# A minibinder for the tyrosine face of a PPC domain

A tyrosine on one of the target's strands was the landmark of this site, with a histidine nearby and charged side chains scattered around them. The target was a PPC domain-containing protein from Candidatus Terrybacteria, and the binder was a helical miniprotein of 74 residues.

Target sequence: MHVISRYGDTMLLRLVRGEELVETLTAFCGREGISAGWIEGIGAGDRIEISYYDVEKRRYMPTVIEEEFELLNLLGNVALKEEKPFLHLHATAGKKDLSAMGGHLHSLRIAGTGEIRLTKLPGELRRSLDDETGLWLLCPTED

Starting binder: QDLFEFDDPEEQGAFAREARVVLFKYAEENPDSDLGRNNQAIGDIQTYDDMRRLLREYPGAREYVERYFRENRR

Co-folded model of the target and the binder:
């Protein structure tokens, strides 16, 4: 991974072929001490693992797709979960037949490039376990 | 030694990704287990260290993953 530029609280990052997007960005946030941020990007990949989350069953329903695709959008955030950076990312993949699919992102292997904008947010973001959904949700701040 | 100790970052990443797929299968096959009732911990794994911590926390899941890698190594 390369840091292409830094402007104030914004970083432009380039992921290279063979890198796994989620692991690479999570490790980067850990090294940089980033505990609050917004993430967006585009690129191309050749393996993606995504889920639909079934709220009634309280389960991820995962799917792995191993074929080349365009990463049409990547959106999400970084927050602290149990004092560690945690990335919550959704992605949309454009397939060869021009159909699109997407969901909650678990992993994505870069095929061509990944071009990511990470914007650090002021303050601190935290997640806590929500018993109703079974998910680690962003905590509101009042102070 | 531990089957899941890797020094190479590429091997660490590959292990973590494959093990997550196997763990989702474990959760589906064991609906009465902690991970079967709530598989979010599997989906929330983002690093090799997270995967190793989860496998230490859930011995039944660890045994299932160990069996899978023993039978399907390479």
């Amino acid at each position: 991974m390369h840091v292409i530029s830094r402007y104030g609280d914004t970083m432009l990052l380039r992921l290279v072929r063979g890198e796994e997007l989620v692991e690479t960005l999570t490790a980067f946030c850990g090294r940089e001490g980033i505990s609050a941020g917004w993430i967006e990007g585009i690129g191309a990949g050749d393996r993606i693992e995504i889920s639909y989350y079934d709220v009634e069953k309280r389960r991820y329903m995962p799917t792995v797709i191993e074929e080349e695709f365009e990463l049409l959008n990547l959106l999400g955030n970084v927050a602290l979960k149990e004092e560690k950076p945690f990335l919550h990312l959704h992605a949309t993949a454009g397939k060869k037949d021009l159909s699109a699919m997407g969901g909650h992102l678990h992993s994505l292997r870069i095929a061509g490039t990944g071009e990511i904008r990470l914007t650090k947010l002021p303050g601190e973001l935290r997640r806590s376990l929500d018993d109703e959904t079974g998910l680690w949700l962003l905590c509101p701040t009042e102070d | 030694q531990d089957l899941f100790e890797f020094d190479d970052p590429e091997e660490q990443g590959a292990f973590a990704r494959e093990a997550r797929v196997v763990l989702f299968k474990y959760a589906e096959e064991n609906p009465d287990s902690d991970l079967g009732r709530n598989n979010q911990a599997i989906g929330d794994i983002q690093t090799y260290d997270d995967m190793r911590r989860l496998l230490r926390e859930y011995p039944g899941a660890r045994e299932y993953v160990e069996r899978y890698f023993r039978e399907n190594r390479r």

All structures and binding outcomes here were computed, and none was measured.

In the starting model, binder F24 on helix 1 lay against target Y60, P62 and H106, while binder N39 and Q40 on helix 2 also met Y60. Binder Q46, in the following loop, reached target V22, T26, F86 and L87. Each variant was built from the incumbent, the best design up to that point, and compared with it. Mutations always refer to the binder.

## Around target R59 and H106

When A27K was introduced, the predicted verdict for binding was severe impairment. The alanine on helix 1 had only grazed target R59, and the lysine variant could not be placed on the target with confidence. A long, positive side chain beside an arginine may have brought crowding, repulsion or both.

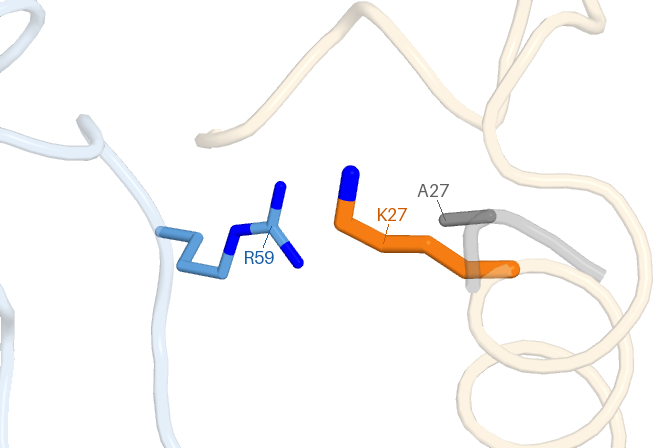
A27K near target R59, with the old side chain in gray, the new one in orange and target residues in blue. Each close-up shows one of several predicted models, with close polar atoms joined by dashes; a bond that most other predictions lack is treated as absent in the text.

With G43P engineered into helix 2, the target was predicted to find the binder a looser partner. The glycine backbone had hydrogen-bonded to target H106. Proline rested against target Y60 and H106, and binder D44 gained contact with target K81, but the hydrogen bond was gone. Proline lacks a backbone NH and strains helices, which probably outweighed the added contact.

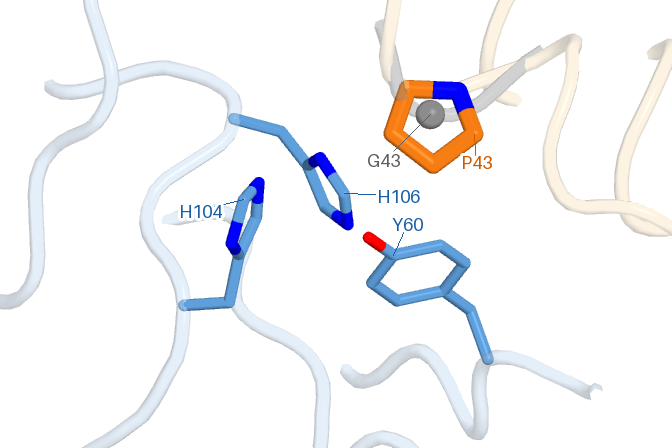
G43P with target Y60, H104 and H106.

E28D seemed to leave predicted affinity about intact. The glutamate on helix 1 had scarcely reached target R59, whereas aspartate formed a salt bridge with it. An exposed ion pair competes with water, which may be why it earned nothing. The starting design remained the incumbent.

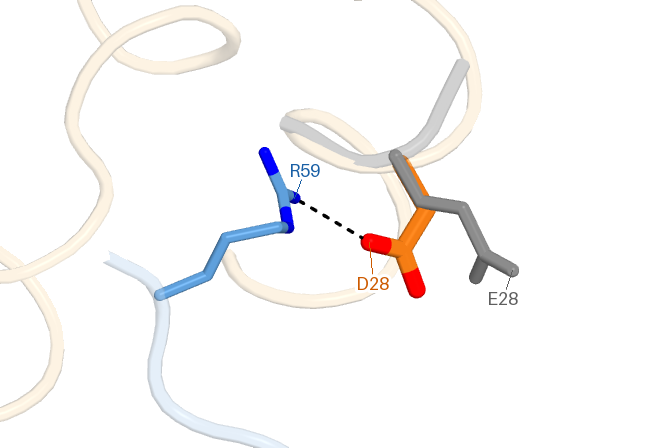
E28D beside target R59.

## Helix 1 and the central contacts

For R17Q, the computed verdict was improvement. The arginine on helix 1 had touched target E20 and S107 and formed a salt bridge with target E23, but it also sat close to the positive target R47. Glutamine kept the E20 contact and hydrogen-bonded to that arginine, while binder T47 settled against target E23 and T26. Relieving the repulsion was apparently worth more than the salt bridge. This variant became the incumbent.

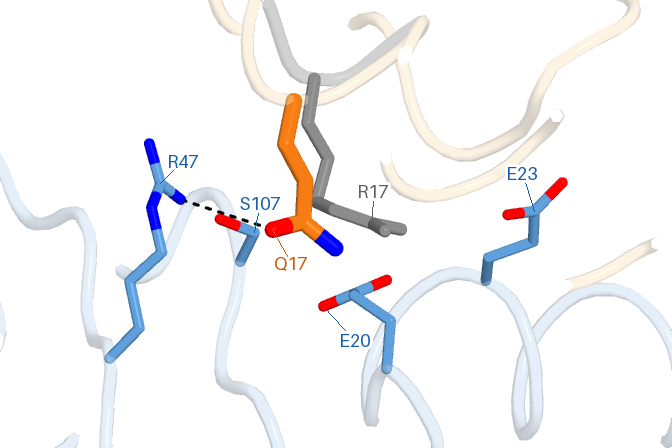
R17Q among target E20, E23, R47 and S107.

F24A made the binder a far looser partner in the prediction. The phenylalanine ring had covered target Y60, P62 and H106, and without it no reliable complex emerged. A methyl group could hardly replace that broad surface, so the ring looked like a central anchor.

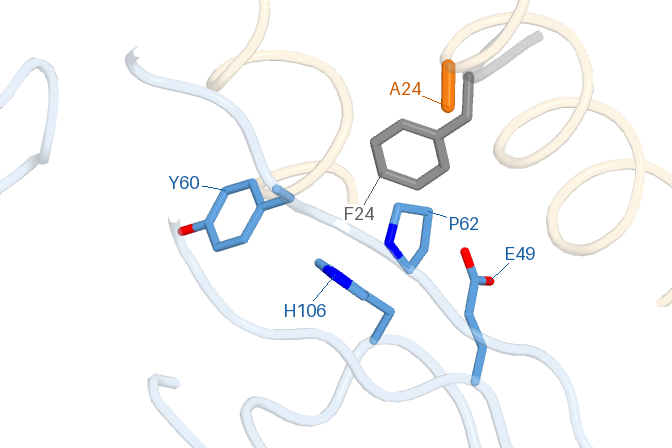
F24A facing target E49, Y60, P62 and H106.

Q17L/G43K/Q46D appeared to diminish modelled affinity sharply, leaving no trustworthy binding mode. In the incumbent, binder Q17 had hydrogen-bonded to target R47 and binder G43 to target H106. Binder Q46 had nestled among target V22, T26, F86 and L87, hydrogen-bonding to T26 and the L87 backbone. Leucine has no polar side chain, lysine needs room, and aspartate is shorter than glutamine and charged. Any of these could have contributed.

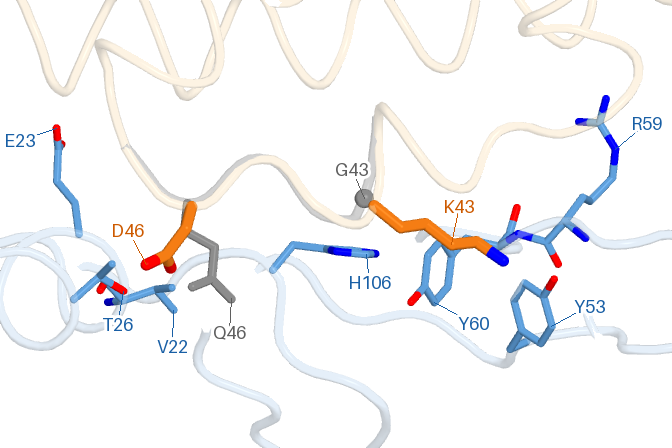
Q46D and G43K, laid onto the earlier design's pose, with target V22, E23, T26, Y53, R59, Y60 and H106.

When E28Q was introduced, the predicted verdict was essentially no change. The glutamate's marginal contact with target R59 gave way to no lasting contact at all. Together with the aspartate result, this suggested that charge at binder position 28 mattered little.

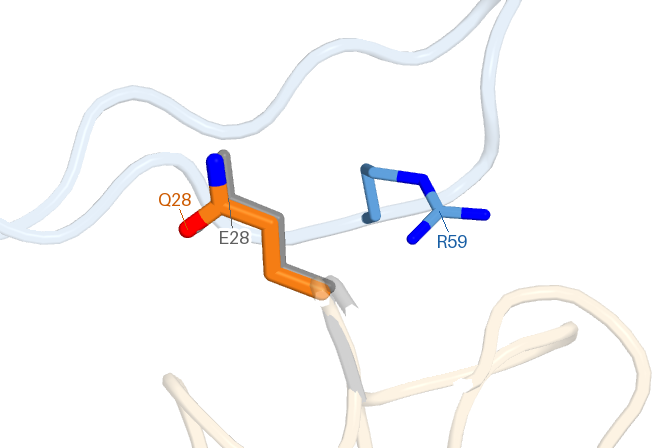
E28Q near target R59.

## Helix 2 and the segments flanking it

With Y48R engineered into helix 3, the target was predicted to find an essentially unchanged partner. The tyrosine had hydrogen-bonded to target E23 through its backbone. Arginine preserved that bond and added side-chain contact and a salt bridge to E23, but binder T47 lost touch with the same glutamate. The gain and loss may have cancelled, and the mutation was not kept.

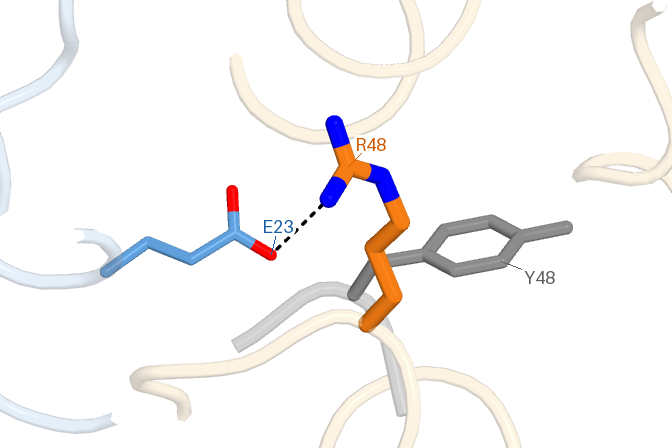
Y48R beside target E23.

G36Q/Q40L/G43R seemed to cut predicted affinity drastically, and the model found no convincing placement. The backbones of binder G36, in the loop before helix 2, and G43 had hydrogen-bonded to target R59 and H106, respectively. Binder Q40 had leaned on target Y60 and hydrogen-bonded to the target G134 backbone. Larger residues at the glycines may have blocked a close approach, and leucine could not supply glutamine's hydrogen bond, but the effects were not separable.

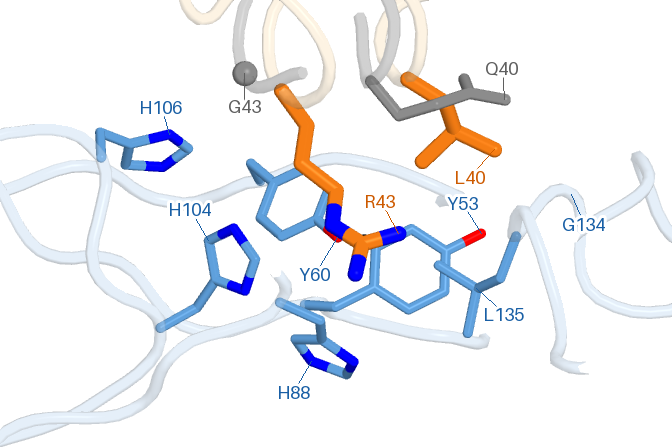
Q40L and G43R with target Y53, Y60, H88, H104, H106 and G134.

For N38F, the computed verdict was no real change. This loop asparagine had only brushed target R58, and phenylalanine found no persistent partner. Extra hydrophobic surface presumably offered little where it did not meet the target.

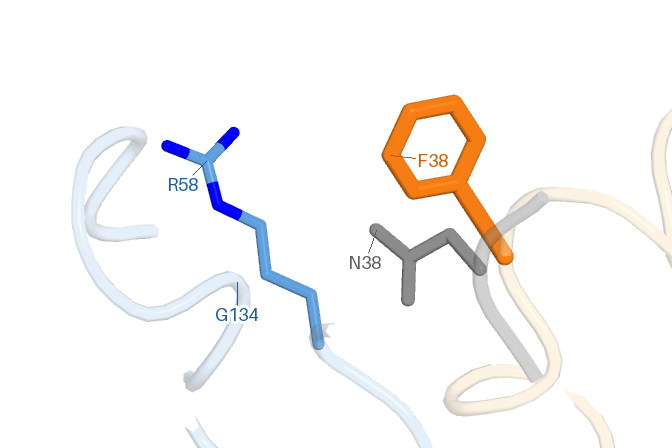
N38F near target R58 and G134.

N39F, one residue along in helix 2, gave the target a looser partner in the model. Both side chains lay against target R59 and Y60, but only asparagine hydrogen-bonded to the Y60 backbone. Binder G36 also lost its bond to R59, and binder Q40 its contact with Y60. The ring seemed to disturb a closely fitted polar network, so the R17Q design stayed the incumbent.

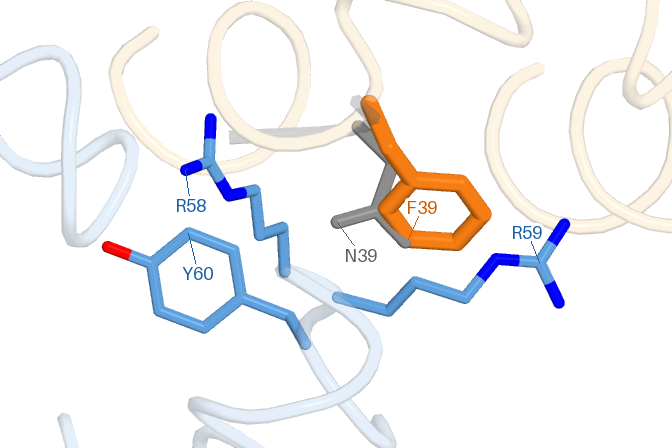
N39F against target R58, R59 and Y60.

R20D/R37V/R53Q appeared to diminish predicted affinity. Binder R20 on helix 1 had lain against target E49 and H106, with a salt bridge to E49 and a hydrogen bond to the H106 backbone. Aspartate lost these and put a negative charge beside E49. Binder loop position 37 had no regular contact either way, and glutamine at binder position 53 on helix 3 removed a like-charge approach to target K84. The charge reversal was the likeliest cause, although it was never tested alone.

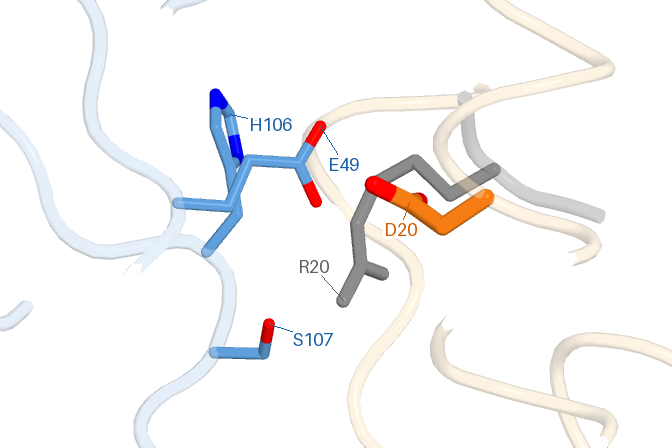
R20D with target E49, H106 and S107.

## From the target's acidic patch to F86 and K84

When G13Q was introduced, the predicted verdict was improvement. The glycine on helix 1 had made only glancing contact with target E23. Glutamine reached along target E20 and hydrogen-bonded to its backbone and to target T24. These new contacts plausibly explained the gain, perhaps helped by glutamine's greater helix propensity. The new incumbent carried G13Q and R17Q.

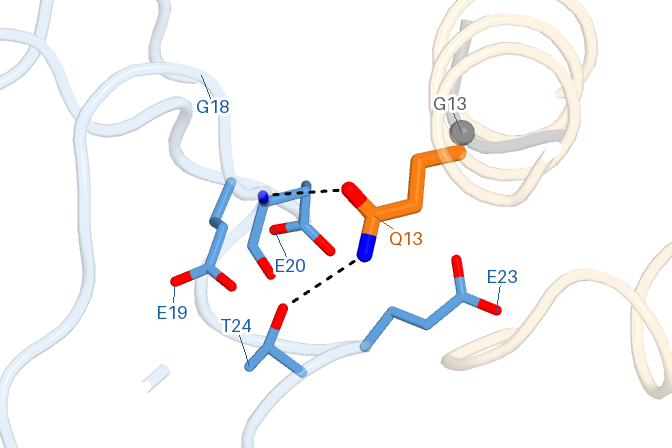
G13Q with target G18, E19, E20, E23 and T24.

With E28Q/Y48E/R53K engineered in, the target was predicted to find a looser partner. Binder Q28 again made no lasting contact, binder E48 kept the backbone bond to target E23, and binder K53 skimmed target E82 where arginine had approached target K84. Elsewhere, binder Q13 lost its side-on contact with target E20 and its bond to target T24, and binder T47 left E23. An acid near the acidic patch may have shifted this edge. E28Q had been neutral alone, but the other mutations were not isolated.

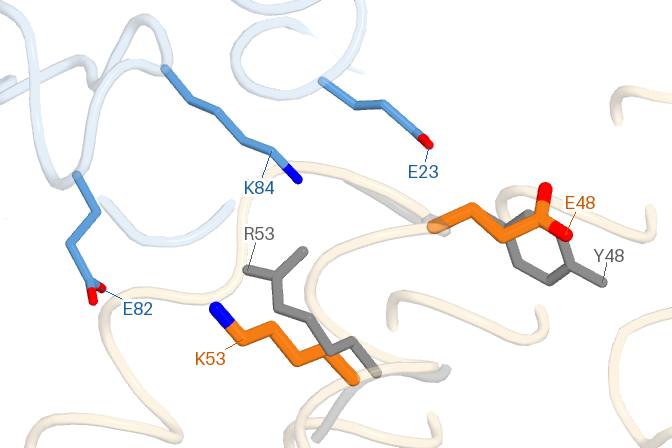
Y48E and R53K with target E23, E82 and K84.

V21R/D44N/T47S seemed to enhance modelled affinity. Binder V21 on helix 1 had been at the fringe of target R47, E49 and V64, and arginine made fuller contact with V64 despite lying near the positive R47. Binder N44 on helix 2 stayed against target F86 but gave up the aspartate's salt bridge to target K81. Binder S47 in the loop kept contact with target E23 and lost target T26.

The neighbors adjusted too. Binder E18 gained a salt bridge to target R47 as the binder Q17 side chain lost its bond there, binder F24 reached target E49, and binder Q40 bonded to the target G134 backbone. A subtle reseating may have helped, but no single mutation could be credited. All three joined the incumbent.

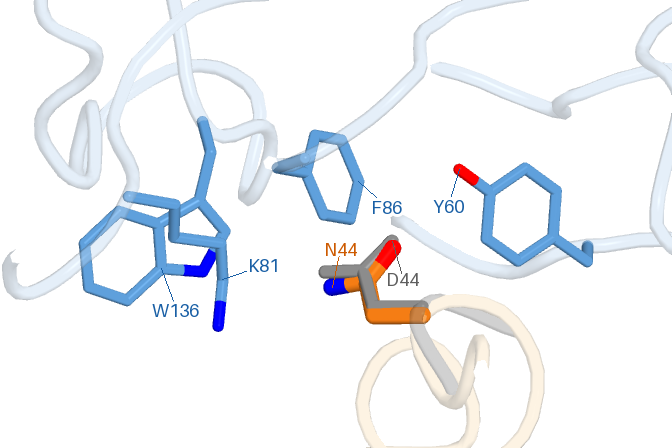
D44N among target Y60, K81, F86 and W136.

For F24L/A27L/E28P, the computed verdict was severe impairment, with no dependable complex. Binder F24 had spanned target E49, Y60, P62 and H106, while binder A27 and E28 had only skirted target R59. Losing the ring and enlarging position 27 both echoed earlier setbacks, and proline may have distorted helix 1, so the cause remained unresolved.

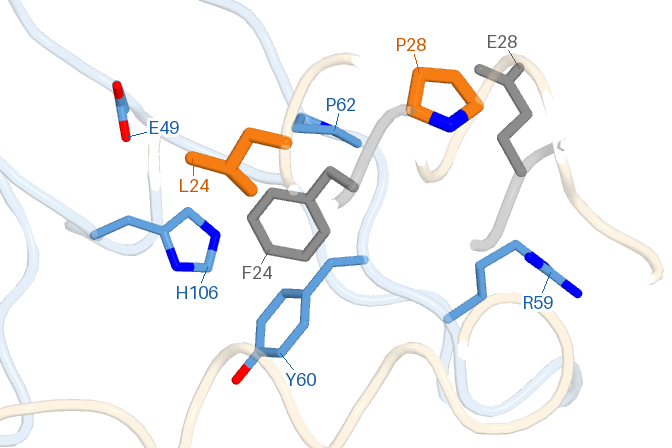
F24L and E28P with target E49, R59, Y60, P62 and H106.

S47D left the target with a looser predicted partner. Aspartate retained serine's contact with target E23 and added a salt bridge to target K84, but neighboring binder Q46 lost contact with target V22. Placing an acid against a glutamate and unsettling Q46 probably cost more than the ion pair returned. Serine was retained.

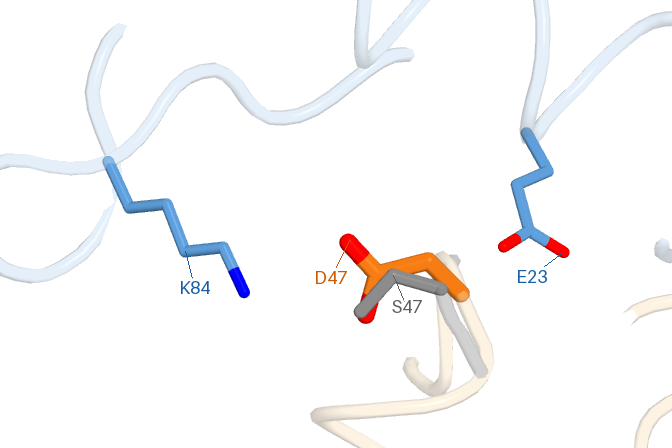
S47D with target E23 and K84.

## The interface as a whole

The best design carried G13Q/R17Q/V21R/D44N/T47S. It was predicted to bind far better than the starting design, and its interface was modelled with confidence.

Final binder: QDLFEFDDPEEQQAFAQEARRVLFKYAEENPDSDLGRNNQAIGNIQSYDDMRRLLREYPGAREYVERYFRENRR

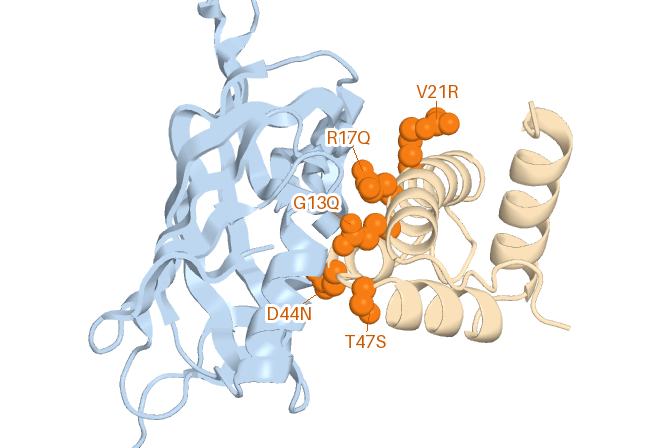
The final complex, with the target in pale blue, the binder in pale orange and side chains that differ from the start as orange spheres.

The predictions favored an aromatic ring at binder position 24 over target Y60, P62 and H106, and a hydrogen-bonding asparagine at binder 39 beside the Y60 backbone. They also favored alanine at binder 27 and glycine at binder 43, where a close approach seemed necessary. Binder R20, G36, Q40 and Q46 made well-matched contacts and looked worth preserving, although they were changed only in combinations.

Toward the edge, the models preferred neutral, polar reach: glutamine at binder 13 for target E20 and T24, and at binder 17 between target E20 and R47. A small, uncharged residue suited binder 47, while binder R21 and N44 were supported only as a package with S47.

The predictions argued against bulk at the close-fitting positions, proline at binder 43, and probably acids facing target E23 or E49. New salt bridges from binder 28, 47 or 48 brought no predicted gain, nor did a ring at binder 38. What this target appeared to want was a covered aromatic center surrounded by well-placed hydrogen bonds.